Interviewer: The target is an Hpt domain-containing protein from Parvularcula: MTDQAIDFDHLDRYVAGDAALRDEVLTIFEGQVARCLRLLNPEGPNEEWRSIAHALKGASRGIGAWTVGAYCERAEKMTGTDEDVFEVRVALKEQIQSSVDEALTAIRELRRTA

The starting nanobody, numbered sequentially along its chain: QVQLQESGGGLEQPGGSLRLSCATSGVFDIIVGMGWYRQAPGKQRELVATFIGVRRKTYADFVEGRFTISRDNAKNTVYLQMNGLRPEDTAVYYCHAKLVSLDTDKVESYWGQGTQVTVSS

Modelled complex:
């Protein structure tokens, strides 16, 4: 786990320094991760699991939440019939949730100090 | 490189209590599961209780609500609170962890050296 939940240099470049756009992008991210985490089911079909993990990966990388994206990439690959798949999915979802919580805290702090 | 160290075993009377501890050291990526197995003489090693991930708990049927697994995430330590001990709980208790290593991206199992729990009749 890194000290930086969101790479704000990346995010600021993405929005070209526009604070209003940054806030809008972060709000969209918040909605996307909340929805995806509700739907991310370790017991679900492979294609559903992969699709949700993929969406979380894209959303996270878009705002510079690299740690979230990394866990999602690993989750995206956790398909198949291996007996450990369910247990690994449970563990990865927990890591994704934890890293998302850190990113959400960083967003909250950014908004409070702006 | 990963090591598991158990402690807390000992001798108890029926109905007594013990608390087992297992600390993890070394370098790894993800804890997939961590918990306790036991092995009595002449028997196969069997699951007692384990975490799947860091929140979800599973207990063997024979536990019957007597044991509680818990963890301290800051210390990578897992505990087994054993209440209502019975002579049939006598066994060596092993800490077990399933981890994904940084280098191989594979699930690997690690075992502690075991701690003896003896419940006299």
């Amino acid at each position: 786990m890194t000290d930086q939940a969101i790479d704000f240099d990346h995010l600021d470049r993405y929005v070209a320094g526009d604070a209003a756009l940054r806030d809008e992008v972060l709000t969209i991210f918040e909605g996307q991760v909340a929805r995806c985490l509700r739907l991310l089911n370790p017991e679900g079909p492979n294609e559903e699991w992969r699709s949700i993990a993929h969406a979380l990966k894209g959303a996270s990388r878009g705002i510079g939440a690299w740690t979230v994206g990394a866990y999602c990439e690993r989750a995206e690959k956790m398909t198949g019939t291996d007996e450990d798949v369910f247990e690994v999915r449970v563990a990865l979802k927990e890591q994704i949730q934890s890293s998302v919580d850190e990113a959400l805290t960083a967003i909250r702090e950014l908004r409070r100090t702006a | 490189q990963v090591q598991l160290q158990e402690s807390g075993g000992g001798l108890e009377q029926p109905g007594g209590s013990l608390r087992l501890s297992c600390a993890t050291s070394g370098v790894f990526d993800i804890i997939v599961g961590m918990g306790w197995y036991r092995q009595a003489p002449g028997k196969q090693r069997e699951l007692v209780a384990t975490f799947i991930g860091v929140r979800r708990k599973t207990y063997a049927d024979f536990v019957e609500g007597r044991f509680t697994i818990s963890r301290d995430n800051a210390k990578n330590t897992v505990y087994l609170q054993m209440n209502g001990l019975r002579p049939e709980d006598t066994a060596v208790y092993y800490c077990h962890a399933k981890l994904v290593s940084l280098d191989t991206d594979k699930v690997e199992s690690y075992w502690g050296q075991g701690t003896q729990v003896t419940v006299s009749s």

Designer: All structures and outcomes here are model predictions, untested by experiment.

Interviewer: What do D29K and G33K, both in CDR1, do?

Designer: The variant scores far above the starting design. Binder Gly33 has no stable contact, whereas Lys33 forms a salt bridge with the target's Glu87. Lys29, however, gives up aspartate's salt bridge to target Arg74 and puts two positive charges close together. The new bridge plausibly outweighs that cost, though neither substitution is tested alone. Both are carried forward.

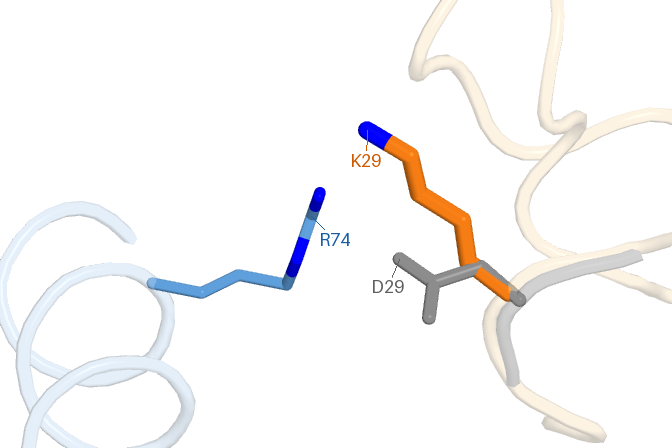
D29K beside target Arg74, with the old side chain gray, the new one orange and target residues blue. Each close-up shows one of several predicted models, with close polar atoms joined by dashes; a bond that most other predictions lack is treated as absent in the text.

Interviewer: How about G53Y and R56S in CDR2, with V100P in CDR3?

Designer: The predicted effect is strongly negative. Beforehand, all three positions only graze the target: Gly53 at Ala91 and Glu94, Arg56 at Phe86, Val90 and Glu94, and Val100 at Arg74. Afterwards, the model cannot place the binder reliably. Tyrosine might crowd the interface, or proline distort its loop, but the causes can't be separated.

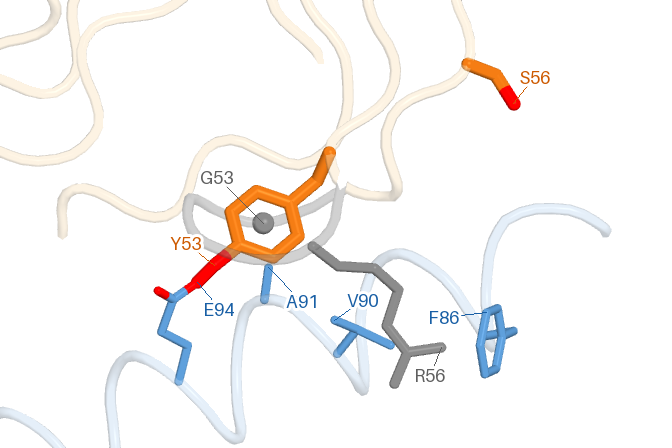
G53Y and R56S with target Phe86, Val90, Ala91 and Glu94.

Interviewer: And V54Q in CDR2, with D105L and V107T in CDR3?

Designer: This variant is more likely to bind, by the model, and becomes the best design so far. Gln54 keeps valine's backbone hydrogen bond to target Glu94 and also rests against that residue. Leu105 trades a salt bridge with target Arg74 for packing against Arg74, Lys77 and Met78; the long stems of arginine and lysine can accommodate a greasy neighbor. Thr107 preserves valine's contact with target Asp84 and adds a hydrogen bond through its hydroxyl.

Elsewhere, the binder's Lys29 no longer sits close to Arg74, Ile30 reaches target Gln95, and Ile52 and Arg56 meet target Phe86, while Arg55 loses its packing with Glu94. The gain belongs to the substitutions as a group.

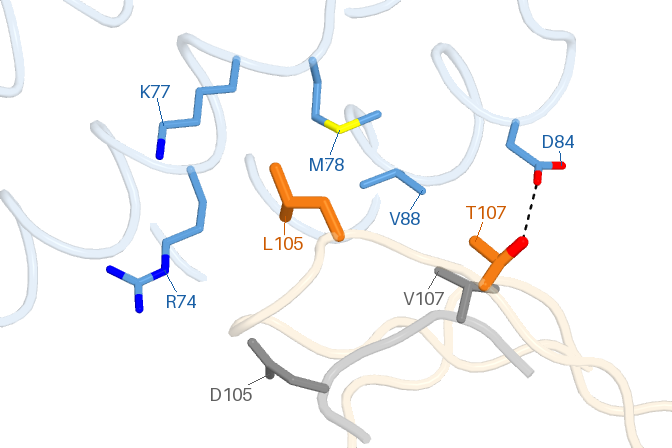
D105L and V107T with target Arg74, Lys77, Met78, Asp84 and Val88, the old binder overlaid on the new pose.

Interviewer: What does L105M do at that same CDR3 position?

Designer: The predicted effect is about neutral, so leucine stays. Methionine still lies against target Arg74 and Met78 but misses Lys77. Binder Leu102 gains contact with Arg74, while Val100 loses target Val88. Either hydrophobic side chain seems to serve here.

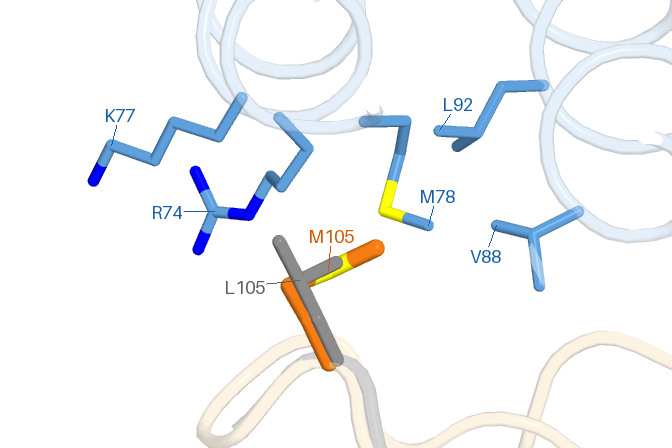
L105M with target Arg74, Lys77, Met78, Val88 and Leu92.

Interviewer: What about G53K in CDR2, with V100L and D103F in CDR3?

Designer: It scores far below the best design so far. Before the change, Gly53 skims the target's Val90 and Glu94, Val100 rests against Val88, and Asp103 brushes Arg74. With all three enlarged, no dependable binding arrangement emerges. Gly53 is again replaced in a losing variant, which is suggestive without isolating it.

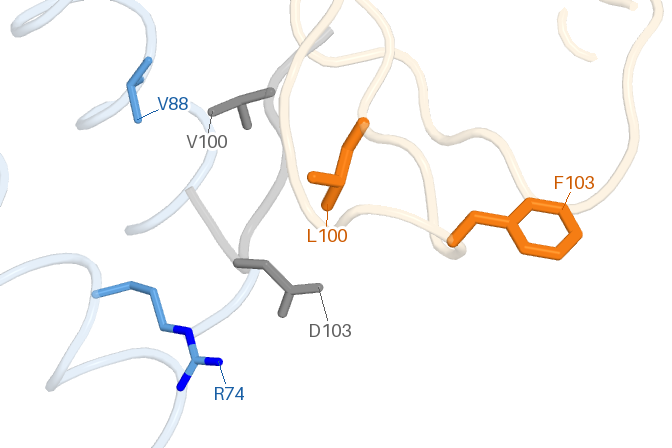
D103F and V100L with target Arg74 and Val88, the variant overlaid on the earlier design's pose.

Interviewer: How do I30R in CDR1 and K98Y in CDR3 fare?

Designer: By the model, the variant is much less likely to bind, and its position on the target is uncertain. Ile30 had been touching target Gln95, and Lys98 forming salt bridges with target Asp84 and Glu87. Tyrosine cannot supply that positive charge, a plausible cost, although Arg30 may also contribute.

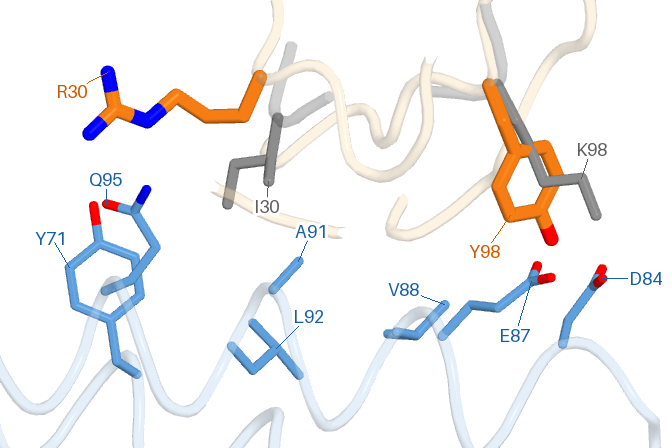
I30R and K98Y with target Tyr71, Asp84, Glu87, Val88, Ala91, Leu92 and Gln95, the variant overlaid on the earlier pose.

Interviewer: What happens with G53D alone, in CDR2?

Designer: The predicted effect is large and negative. Where glycine hardly meets target Val90 and Glu94, aspartate brings a negative charge near Glu94. The neighboring Gln54 and Arg55 lose their backbone hydrogen bonds to Glu94, and Gln54 its packing too, though Leu102 gains target Arg74. Repulsion may contribute, but the variants with tyrosine and lysine here also lose heavily. I infer that this loop needs glycine's small size or backbone freedom.

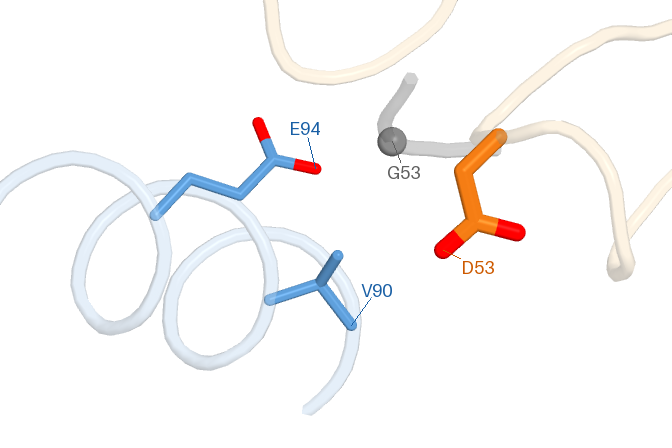
G53D with target Val90 and Glu94, the old binder overlaid on the new pose.

Interviewer: And V100F, in CDR3?

Designer: It scores above the best design so far and takes its place. Valine rests against only the target's Val88, while phenylalanine spans Met78, Val88 and Leu92. Binder Leu102 also gains contact with target Arg74. The broad, nonpolar ring probably covers a hydrophobic patch that valine is too short to fill.

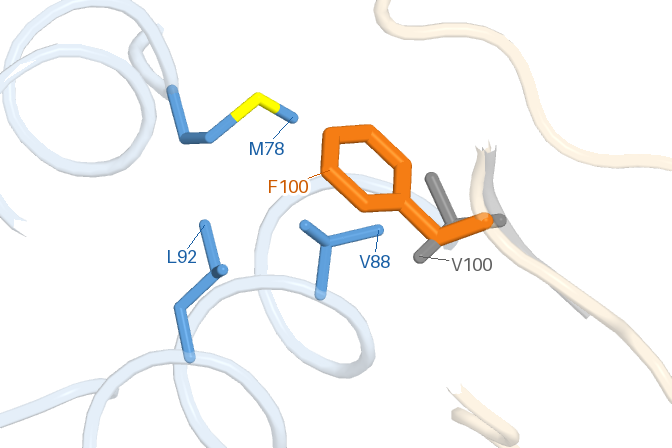
V100F with target Met78, Val88 and Leu92.

Interviewer: What comes of I30Y and V32I in CDR1, plus L102F in CDR3?

Designer: The variant is far less likely to bind, by the model. Tyr30 extends isoleucine's contact with target Gln95 to Ala91, and hydrogen-bonds to Gln95 and the Ala91 backbone. Ile32 adds target Glu87 to valine's Val88 and Ala91. Phe102 keeps target Tyr71 and Arg74 and reaches Leu92, but lacks leucine's backbone hydrogen bond to Arg74.

Meanwhile, Arg56 gains target Val90, but Gln54 loses its packing with Glu94, Phe100 with Leu92, and Leu105 with Arg74. The larger side chains may make their contacts at their neighbors' expense, though no single one can be blamed.

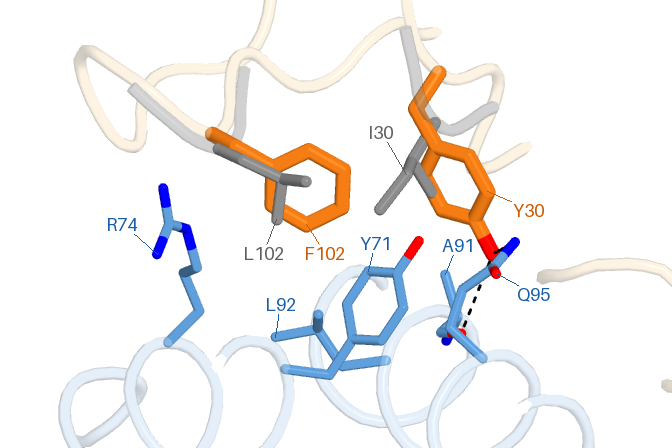
L102F and I30Y with target Tyr71, Arg74, Ala91, Leu92 and Gln95.

Interviewer: What does K98A do in CDR3?

Designer: It scores below the best design so far. Alanine makes no lasting contact, so the salt bridges to target Asp84 and Glu87 disappear, while binder Ile30 picks up target Tyr71. This substitution stands alone, supporting the idea that the acidic pair favors a positive partner.

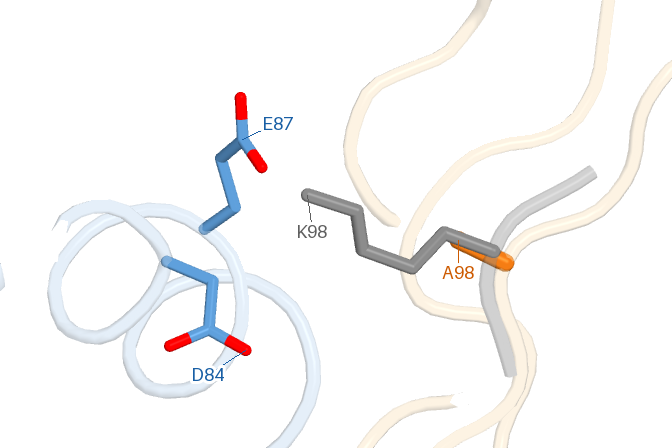
K98A with target Asp84 and Glu87.

Interviewer: How about V32M, in CDR1?

Designer: The predicted effect is sharply negative. Valine sits against the target's Val88 and Ala91, and with methionine the model finds no convincing placement for the binder. Both are hydrophobic, so shape is the likelier issue: this spot seems to suit a short side chain.

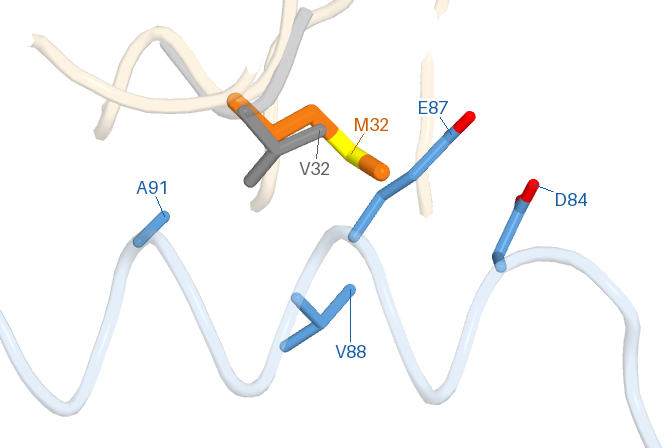
V32M with target Asp84, Glu87, Val88 and Ala91.

Interviewer: And I52W in CDR2, together with F100M in CDR3?

Designer: That pair scores far below the best design so far. Tryptophan meets the same target residues as isoleucine: Phe86, Glu87 and Val90. Met100 retains target Val88 and Leu92 but loses Met78, and binder Arg55 loses its backbone hydrogen bond to target Glu94. Extra bulk may nudge CDR2, or methionine may cover its patch less well; either could be responsible.

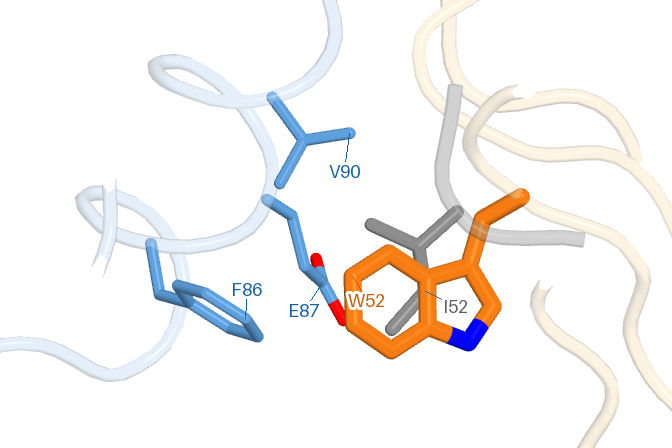
I52W with target Phe86, Glu87 and Val90.

Interviewer: What about F100Y, in CDR3?

Designer: By the model, it is less likely to bind. Tyrosine touches target Met78, Val88 and Leu92 just as phenylalanine does, although binder Leu105 loses target Lys77. The contacts explain little here. Perhaps the added hydroxyl is costly in such nonpolar surroundings.

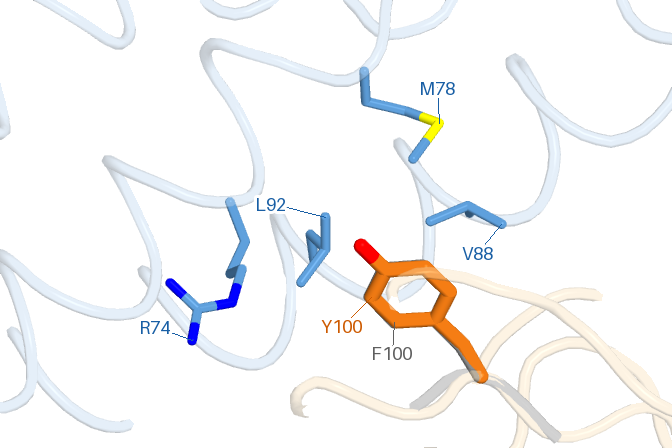
F100Y with target Arg74, Met78, Val88 and Leu92.

Interviewer: How do I30F in CDR1 and R56I in CDR2 turn out?

Designer: Their predicted effect is negative. Phe30 adds target Ala91 and Leu92 to the Gln95 contact, while binder Phe100 loses Leu92, hinting that the rings compete. In the best design so far, Arg56 forms a salt bridge with target Glu43 and leans against Phe86; isoleucine gives up both and meets Val90 instead. Either substitution could account for the decline.

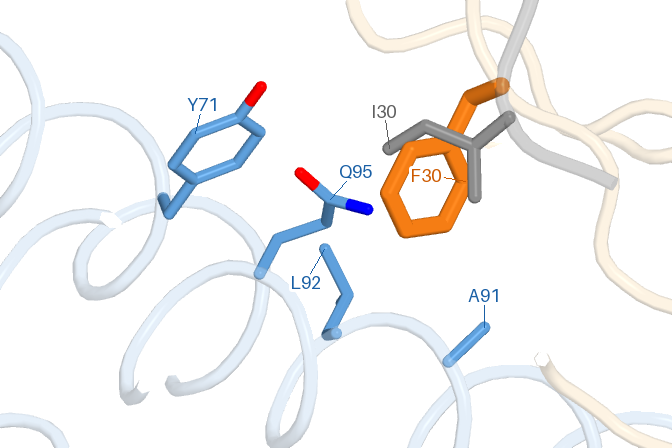
I30F with target Tyr71, Ala91, Leu92 and Gln95.

Interviewer: What does L102Y do in CDR3?

Designer: It scores far below the best design so far. Tyrosine retains leucine's packing with target Tyr71 and Arg74 and the backbone hydrogen bond to Arg74. It also touches target Ala70 and hydrogen-bonds to its backbone, so the contacts don't explain the drop. Since the Phe102 variant also loses heavily, an aromatic ring may fit poorly here.

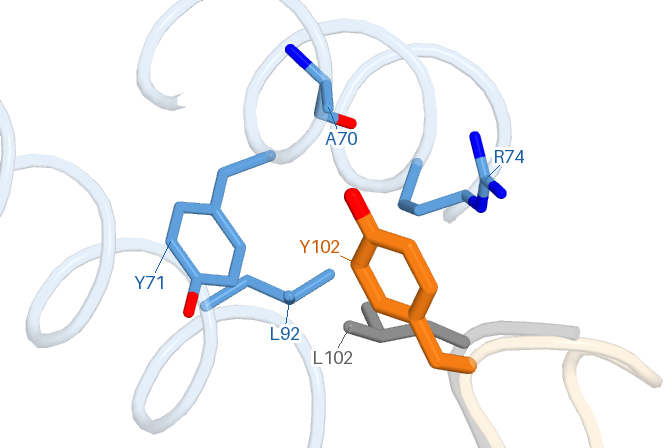
L102Y with target Ala70, Tyr71, Arg74 and Leu92.

Interviewer: And V32R in CDR1, with R55G in CDR2?

Designer: The variant is much less likely to bind, by the model, and adopts a different pose. Arg32 forms a salt bridge with target Glu24 in place of valine's contacts with Val88 and Ala91. Gly55 has no persistent contact, whereas arginine made a backbone hydrogen bond to target Glu94. Arg32 may be too long for the original spot, as methionine seems to be, but its effect isn't isolated.

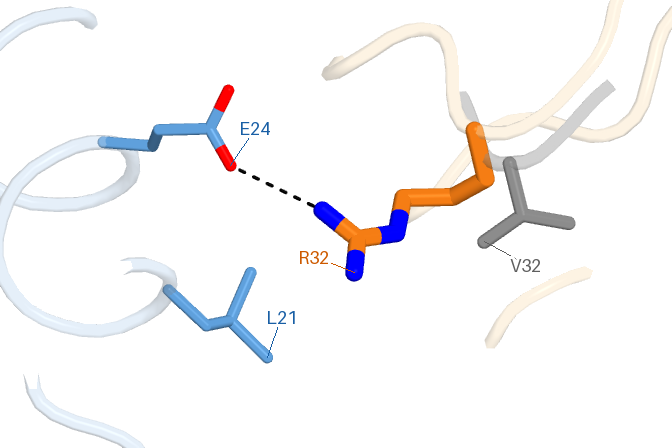
V32R with target Leu21 and Glu24, the old binder overlaid on the new pose.

Interviewer: Which design is best overall?

Designer: The one carrying D29K, G33K, V54Q, V100F, D105L and V107T. It scores far above the start, with a confidently predicted interface.

Its sequence is: QVQLQESGGGLEQPGGSLRLSCATSGVFKIIVKMGWYRQAPGKQRELVATFIGQRRKTYADFVEGRFTISRDNAKNTVYLQMNGLRPEDTAVYYCHAKLFSLDTLKTESYWGQGTQVTVSS

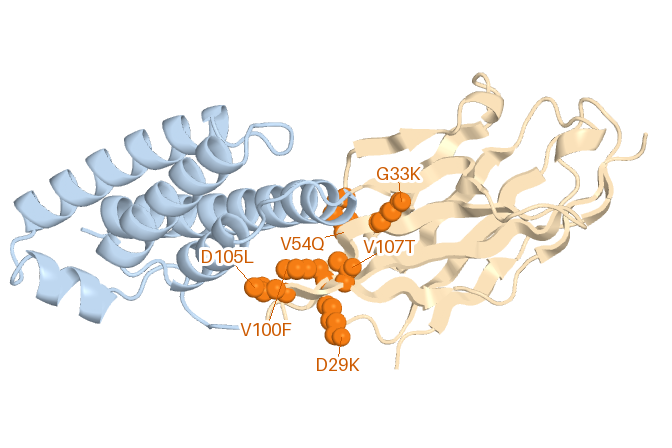
The whole final complex, with the target pale blue, the binder pale orange and side chains that differ from the start as orange spheres.

Interviewer: What does this target want from a binder?

Designer: The predictions favor matching both charge and shape on a mostly helical surface. The target's Asp84 and Glu87 suit positive partners, with binder Lys98 bridging both and Lys33 meeting Glu87, while Thr107 offers Asp84 a hydroxyl. The hydrophobic patch of Met78, Val88 and Leu92 prefers phenylalanine at binder position 100 to valine or tyrosine. Around target Arg74, leucine suits position 102, and leucine or methionine position 105.

In CDR1, the predictions favor compact Val32 against target Val88 and Ala91, and Ile30 beside Gln95. In CDR2, they favor keeping Gly53, with Gln54 and Arg55 making backbone hydrogen bonds to target Glu94, Ile52 against Phe86, Glu87 and Val90, and Arg56 paired with Glu43 in a target loop. Support for several of these choices comes only from combined substitutions.

They argue against replacing Gly53, lengthening residue 32, removing the charge at 98, or putting tyrosine at 100 or 102. Extra contacts alone are a poor guide, especially when a bulky side chain gains them while its neighbors lose theirs.